# Designing a minibinder for a Pseudomonas putida tail assembly chaperone

Target, the tail assembly chaperone: MRYFKEPETGQIFAYEDETEDSVILPQLVLLTQAEVDDLLSKKHRDEQMGREAVWVAAEMAVVADQLLMHEDGDDMAVTTPEAWKDYRKALRRWVEGAEFFPNQEHRPVRPV

Starting binder: SRRERAREKVRKARRILRRAFSGQPVQYLFAIDPGLDAYEILLVHGPPLRAAYEKVLASFPEEVREAFLAAIRRVQ

Co-folded model of the target and the binder:
Amino acid sequence: MRYFKEPETGQIFAYEDETEDSVILPQLVLLTQAEVDDLLSKKHRDEQMGREAVWVAAEMAVVADQLLMHEDGDDMAVTTPEAWKDYRKALRRWVEGAEFFPNQEHRPVRPV
Amino acid sequence: SRRERAREKVRKARRILRRAFSGQPVQYLFAIDPGLDAYEILLVHGPPLRAAYEKVLASFPEEVREAFLAAIRRVQ
Repeated sequence: MRYFKEPETGQIFAYEDETEDSVILPQLVLLTQAEVDDLLSKKHRDEQMGREAVWVAAEMAVVADQLLMHEDGDDMAVTTPEAWKDYRKALRRWVEGAEFFPNQEHRPVRPV
Repeated sequence: SRRERAREKVRKARRILRRAFSGQPVQYLFAIDPGLDAYEILLVHGPPLRAAYEKVLASFPEEVREAFLAAIRRVQ
């Protein structure tokens, strides 16, 4: 990918490397490597935070199923309702601003 | 497996999206991975993840969301 800035707007555009230079508008200015690194660093962090939010949503679905199984007396339920509720509280707090967020190594861990 | 089928759809959609988003504002390119991560989780877990997926798409500019959805329809 090559990244170009339109000077008047600050809008950044991305082109596949195989794109012919004649297709790229002449007023666009190629980003320096330092500018690309900054752009991608911000992108990477935003993606990490978004990935964690989606992971939490999937885990909330698991918690909900387990708590319903416990309510029904279904023997497919594991651990305890209290353990799942504690996990759910930890998941709610796994958001931007939490210590170590969005590092996956520090995700809340399912009760065993 | 459901997970394997989801990964195949995501792979196809990624190719479509990268092709379609070349030369566009960078917001298009940068929506691909977050959008497809959410789509994959929706495919694996089903309806309980619908709201989370839609929330991710709602965070995109409208024109980006529409282009993303068009690509997803092509792999369905």

Every structure and outcome here comes from computational prediction, with no assay behind it.

## The loop and helix 2

Problem 1. Binder Q24, in the loop, hydrogen-bonds backbone to backbone with target A14. On helix 2, V26 packs against target Y3 and I12, and D37 forms a salt bridge with target R51. What is the verdict on Q24G, V26L and D37E?

Solution. Strongly detrimental, by prediction. E37 keeps the bridge and L26 reaches target L39, but the position 24 hydrogen bond disappears and binder P25 leaves target Q11 and F13. Flexible glycine or bulkier leucine may unsettle the loop.

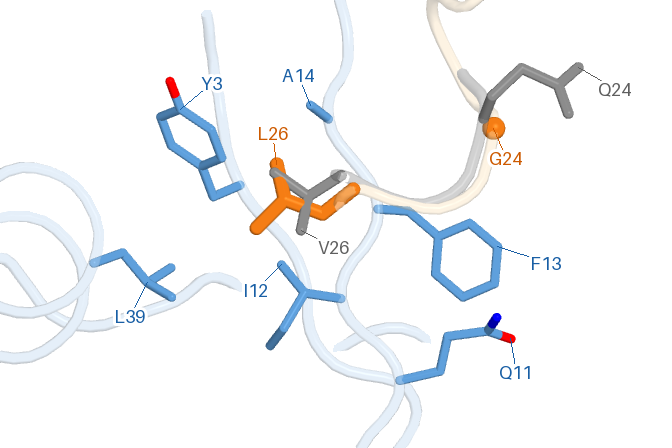
V26L and Q24G near target Y3, I12 and A14, with old side chains gray, new ones orange and target residues blue. Only one of the repeated predictions is pictured each time, with dashes for its possible hydrogen bonds; the text goes by what most predictions agree on, which may be fewer bonds.

Problem 2. Binder V26 lies against target Y3 and I12, and I41 against target V54. What is the net effect of V26Q with I41R?

Solution. A predicted loss in binding. Q26 hydrogen-bonds to target Q11 but leaves Y3, R41 only grazes the target, and binder D37 loses its bridge. Polar groups probably replace hydrophobic packing poorly here.

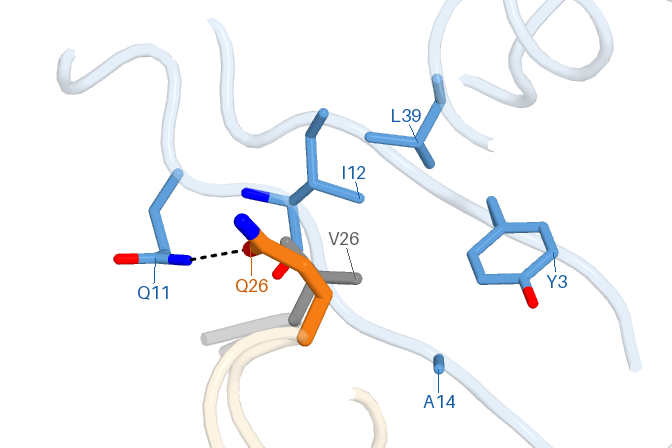
V26Q beside target Y3, Q11 and I12.

Problem 3. Binder P34 touches target E47, and D37 pairs with target R51. How do P34F and D37E affect the bound state?

Solution. It is predicted to be stabilised, and this design becomes the incumbent. F34 spreads across target E47, G50, R51 and V54, while E37 keeps the bridge. Glycine's lack of a side chain plausibly leaves room for the ring, and removing proline may steady helix 2, though neither substitution is tested alone.

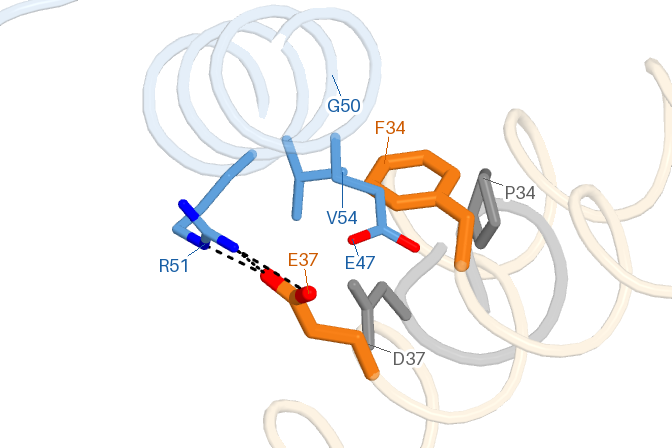
P34F and D37E against target E47, G50, R51 and V54.

Problem 4. Binder L29 touches target M1, D33 bridges to target K43, and F34 covers the patch around target G50. Suppose L29A, D33N and F34I are introduced: what happens?

Solution. Modelled binding weakens sharply. A29 loses contact, N33 trades the bridge for a hydrogen bond to target E47, and I34 reaches only E47. Lost packing and lost charge probably both contribute.

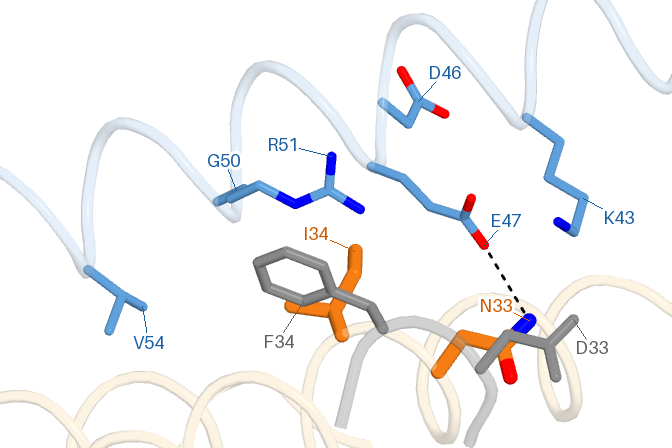
F34I and D33N near target K43, E47 and G50.

Problem 5. Binder D33 pairs with target K43, and F34 rests on target E47 and its neighbours. Would D33Y with F34E disrupt binding?

Solution. Yes, severely, in the prediction. Y33 merely brushes the target and E34 makes no lasting contact. Acidic E47 may repel the glutamate.

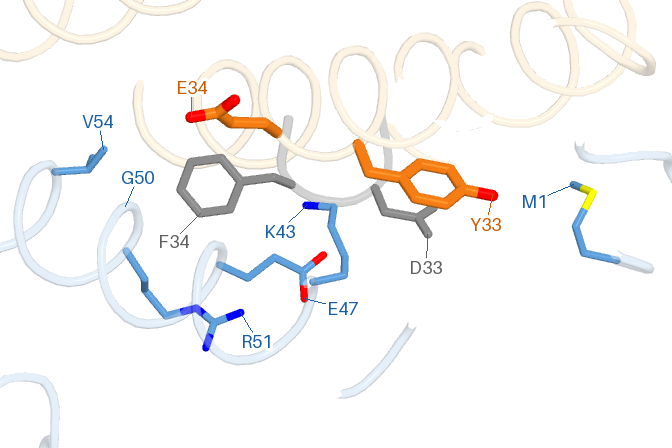
F34E and D33Y near target K43, E47 and V54.

## The flanking helices and the loop

Problem 6. Binder R18, on helix 1, touches target M1. On helix 3, A52 packs against target V54, which V56 grazes. Should R18Q, A52V and V56F be avoided?

Solution. As a set, yes: predicted binding drops. Q18 still touches M1, but V52 only skims target A58, F56 finds no steady partner, and binder F34 loses target R51. The added bulk may shift helix 3.

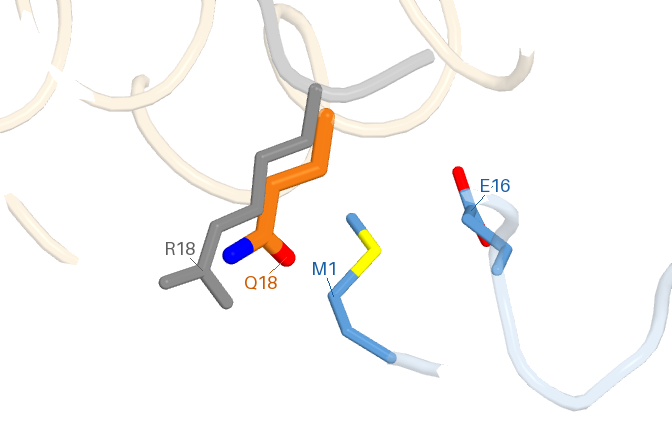
R18Q beside target M1 and E16.

Problem 7. Binder L29 touches target M1, while K55, on helix 3, has no steady contact. What is the verdict on L29Q with K55Y?

Solution. Beneficial, by prediction, and the incumbent takes both. Q29 retains M1, and Y55 packs against target A53, V54 and A57. Binder R19 also gains a bridge to target E16. Covering that small hydrophobic patch with a ring is a likely reason, though the substitutions are not separated.

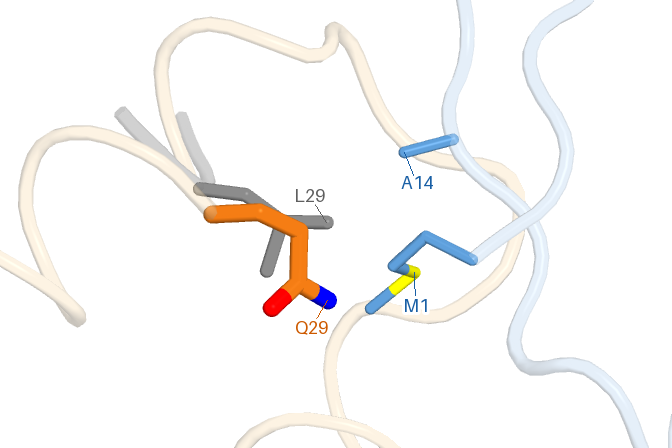
L29Q beside target M1 and A14.

Problem 8. Binder G23 makes a backbone hydrogen bond with target A14, and E37 bridges to target R51. What is the net effect of G23P with E37D?

Solution. A large predicted loss. D37 keeps the bridge and P23 packs against target F13, Y15 and L25, but the A14 bond goes, as do binder S22's bonds to target E16 and T19. Proline has no backbone NH and restricts the chain, which probably distorts the loop.

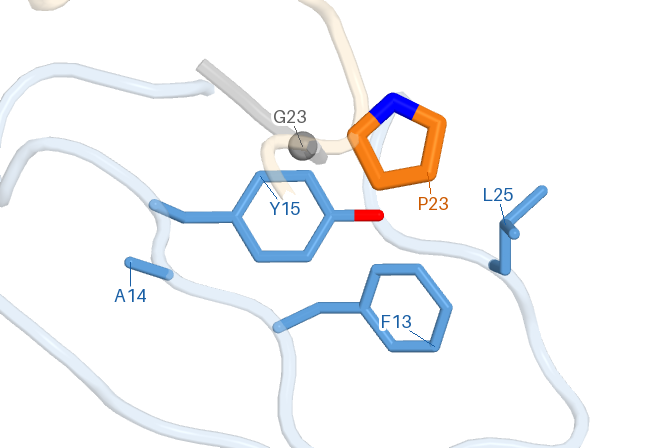
G23P near target F13, A14, Y15 and L25.

Problem 9. Binder V26 nestles among target Y3, I12, A14 and L39, and A52 grazes target V54. How do V26L and A52M affect the bound state?

Solution. It is predicted to be greatly destabilised. The binder cannot be placed reliably, so contacts offer no explanation. Crowding is possible, since both side chains grow.

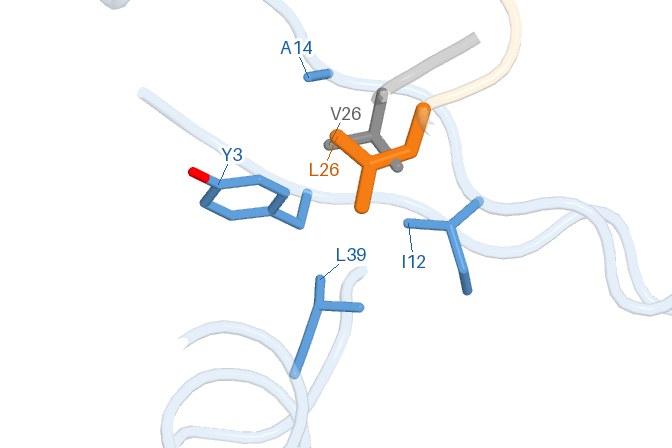
V26L among target Y3, I12, A14 and L39.

## The contact face of helix 2

Problem 10. Binder V26 occupies the site by target I12, and F30 packs against target L39, L40 and K43. Suppose V26I and F30Y are introduced: what happens?

Solution. Expected binding falls steeply. I26 keeps most of its partners but loses A14, and Y30 holds only K43. The hydroxyl may sit badly against the target's leucines.

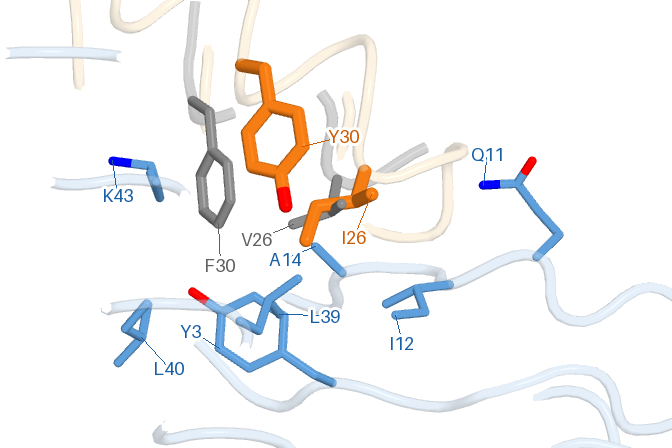
V26I and F30Y near target I12, L39, L40 and K43.

Problem 11. Binder Q29 touches target M1, F34 covers the target G50 patch, and Y55 covers target A53, V54 and A57. Would Q29L, F34D and Y55R disrupt binding?

Solution. Yes, predicted binding suffers badly. L29 keeps M1, but D34 puts negative charge near target E47, and R55 has no steady contact. Losing both rings is the likely cost.

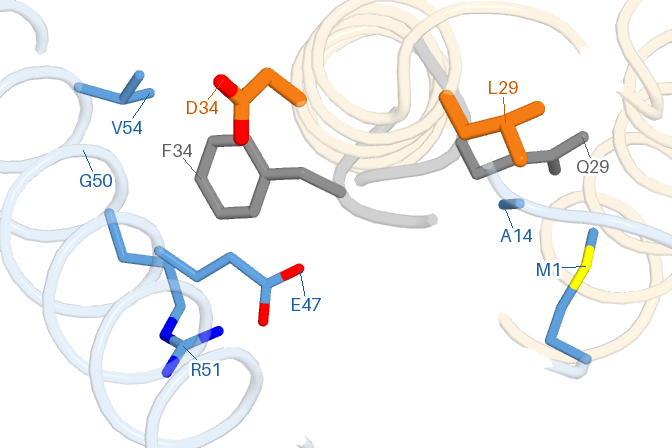
F34D and Q29L with target M1, E47, G50 and V54.

Problem 12. Binder V26 sits against target Y3, I12, A14 and L39, and F34 spans target E47 to V54. Should V26I with F34E be avoided?

Solution. Yes, modelled binding drops heavily. I26 loses A14, E34 disengages, and unchanged binder Y55 loses its patch too. F34 may help hold helix 3 against the target.

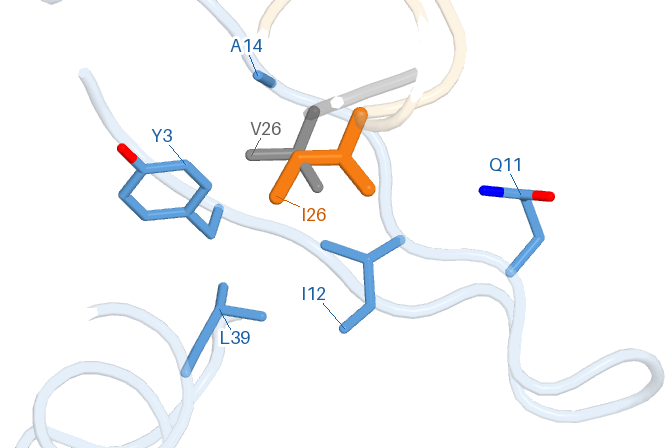
V26I among target Y3, I12, A14 and L39.

## The loop and its neighbours

Problem 13. Binder R19 bridges to target E16 and E18, F21 grazes target A14, and S22 hydrogen-bonds to target E16 and T19. What is the verdict on R19E, F21D and S22D?

Solution. Highly detrimental, by prediction. No trustworthy pose emerges, but repulsion between the added acids and the target's glutamates is a reasonable guess.

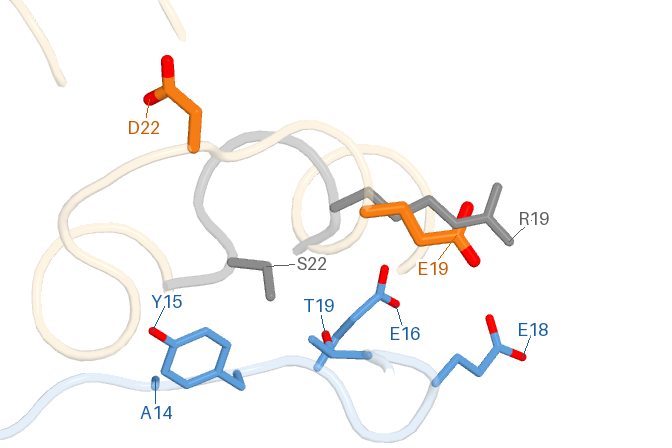
S22D and R19E, laid onto the earlier design's pose, near target E16, E18 and T19.

Problem 14. Binder F30 rests on target L39, L40 and K43, and F34 on the target G50 patch. What is the net effect of F30Q with F34E?

Solution. A large computed loss in binding. Q30 hardly reaches L39, E34 holds nothing steadily, and binder V26 loses target A14 and L39. Flexible polar side chains apparently cannot replace the rings' broad surfaces.

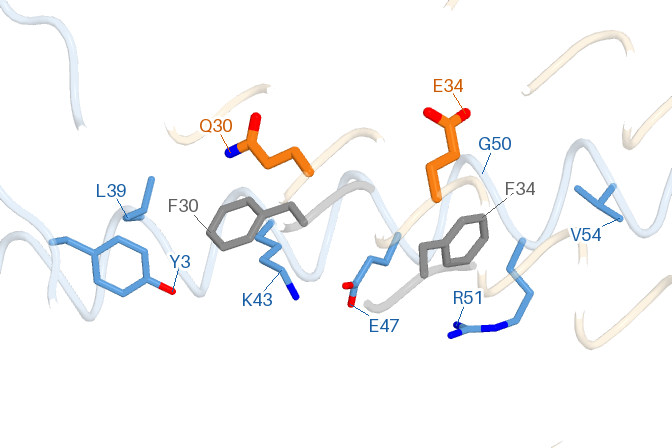
F30Q and F34E near target L39, K43, E47 and V54.

Problem 15. Binder P25 packs against target Q11 and F13, Q29 touches target M1, and A52 grazes target V54. How do P25L, Q29R and A52K affect the bound state?

Solution. It is predicted to be severely destabilised. The placement is too uncertain to show why, though proline's rigidity may help shape the loop.

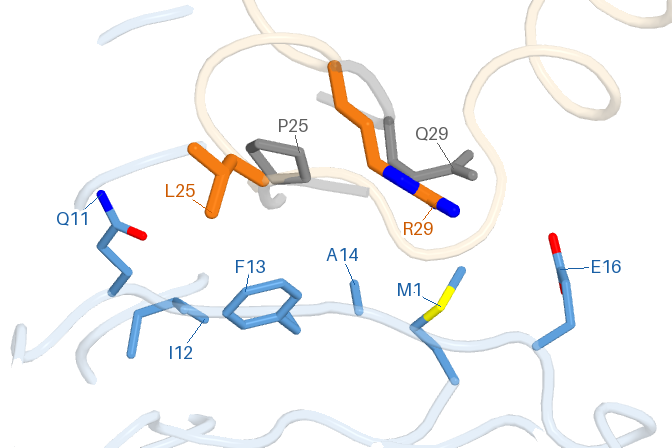
P25L and Q29R near target M1, Q11 and F13.

Problem 16. Binder Q24 bonds to the backbone of target A14, and F30 packs against target L39, L40 and K43. Suppose Q24L and F30Q are introduced: what happens?

Solution. Predicted binding weakens greatly, with no dependable pose. Leucine could still make the backbone bond, so the lost ring is the likelier cause, as step 14 also suggests.

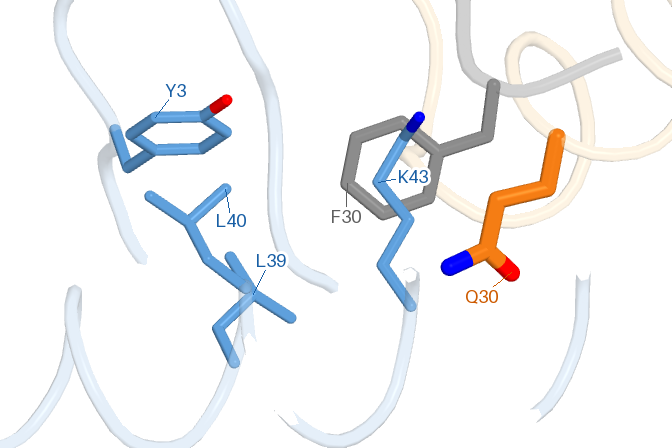
F30Q near target Y3, L39, L40 and K43.

## The periphery and helix 2

Problem 17. Binder I41 on helix 2, L49 on helix 3 and F60 in a loop all lack steady target contacts in the incumbent. Would I41T, L49A and F60L disrupt binding?

Solution. No, predicted binding improves, giving a new incumbent. The smaller residues make no steady contacts either, while binder R19 loses its bridge to target E16 and F34 loses target R51. The contacts do not explain the gain.

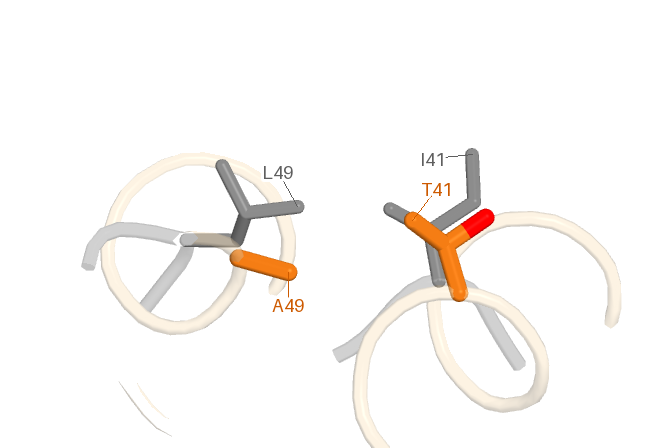
I41T and L49A, with no target residue close enough to be drawn.

Problem 18. Binder V26 packs against target Y3, I12, A14 and L39, and F34 now rests on target E47 and G50. Should V26I with F34E be avoided in this incumbent?

Solution. Yes, predicted binding again drops sharply. I26 loses A14, E34 disengages, binder F30 leaves target L39, and D33 loses target K43. The disturbance seems to spread along helix 2.

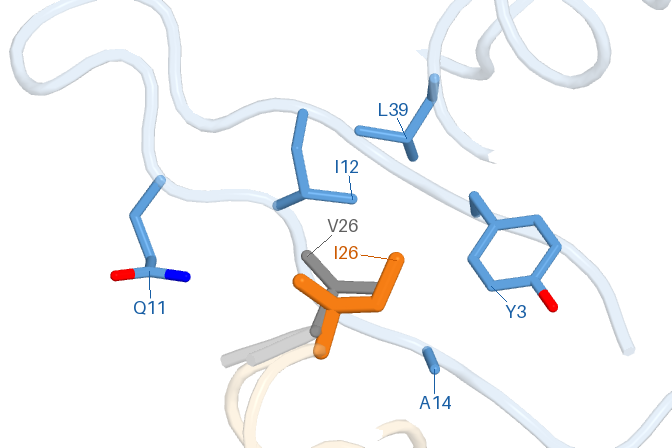
V26I beside target Y3, I12, A14 and L39.

## What this target wants

The best design comes from step 17 and is predicted to bind far better than the start, with a confidently modelled interface. It carries L29Q, P34F, D37E, I41T, L49A, K55Y and F60L.

Final binder: SRRERAREKVRKARRILRRAFSGQPVQYQFAIDFGLEAYETLLVHGPPARAAYEYVLASLPEEVREAFLAAIRRVQ

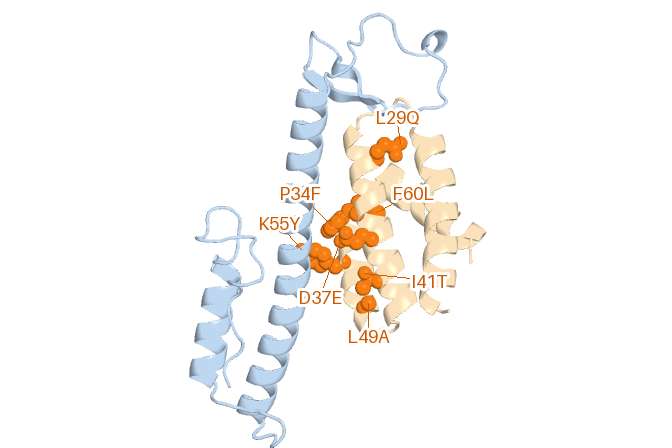
The final complex, with the target pale blue, the binder pale orange and side chains that differ from the start as orange spheres.

Because substitutions always come in groups, preferences at single positions are inferences. The predictions favor keeping binder S22 through V26, a segment that hydrogen-bonds to the target's backbone at I12, A14 and E16. Within it, they favor glycine at 23, proline at 25 and compact valine at 26, facing target Y3, I12, A14 and L39.

They also favor aromatic rings on the target's helices: binder F30 against L39, L40 and K43, F34 over E47 and G50, and Y55 over A53, V54 and A57. Acids at binder positions 33 and 37 suit target K43 and R51, while smaller residues are welcome at 41, 49 and 60.

The predictions argue against added acids at binder position 34 or near target E16 and E18, polar replacements for the rings, and larger side chains at binder positions 26 and 52.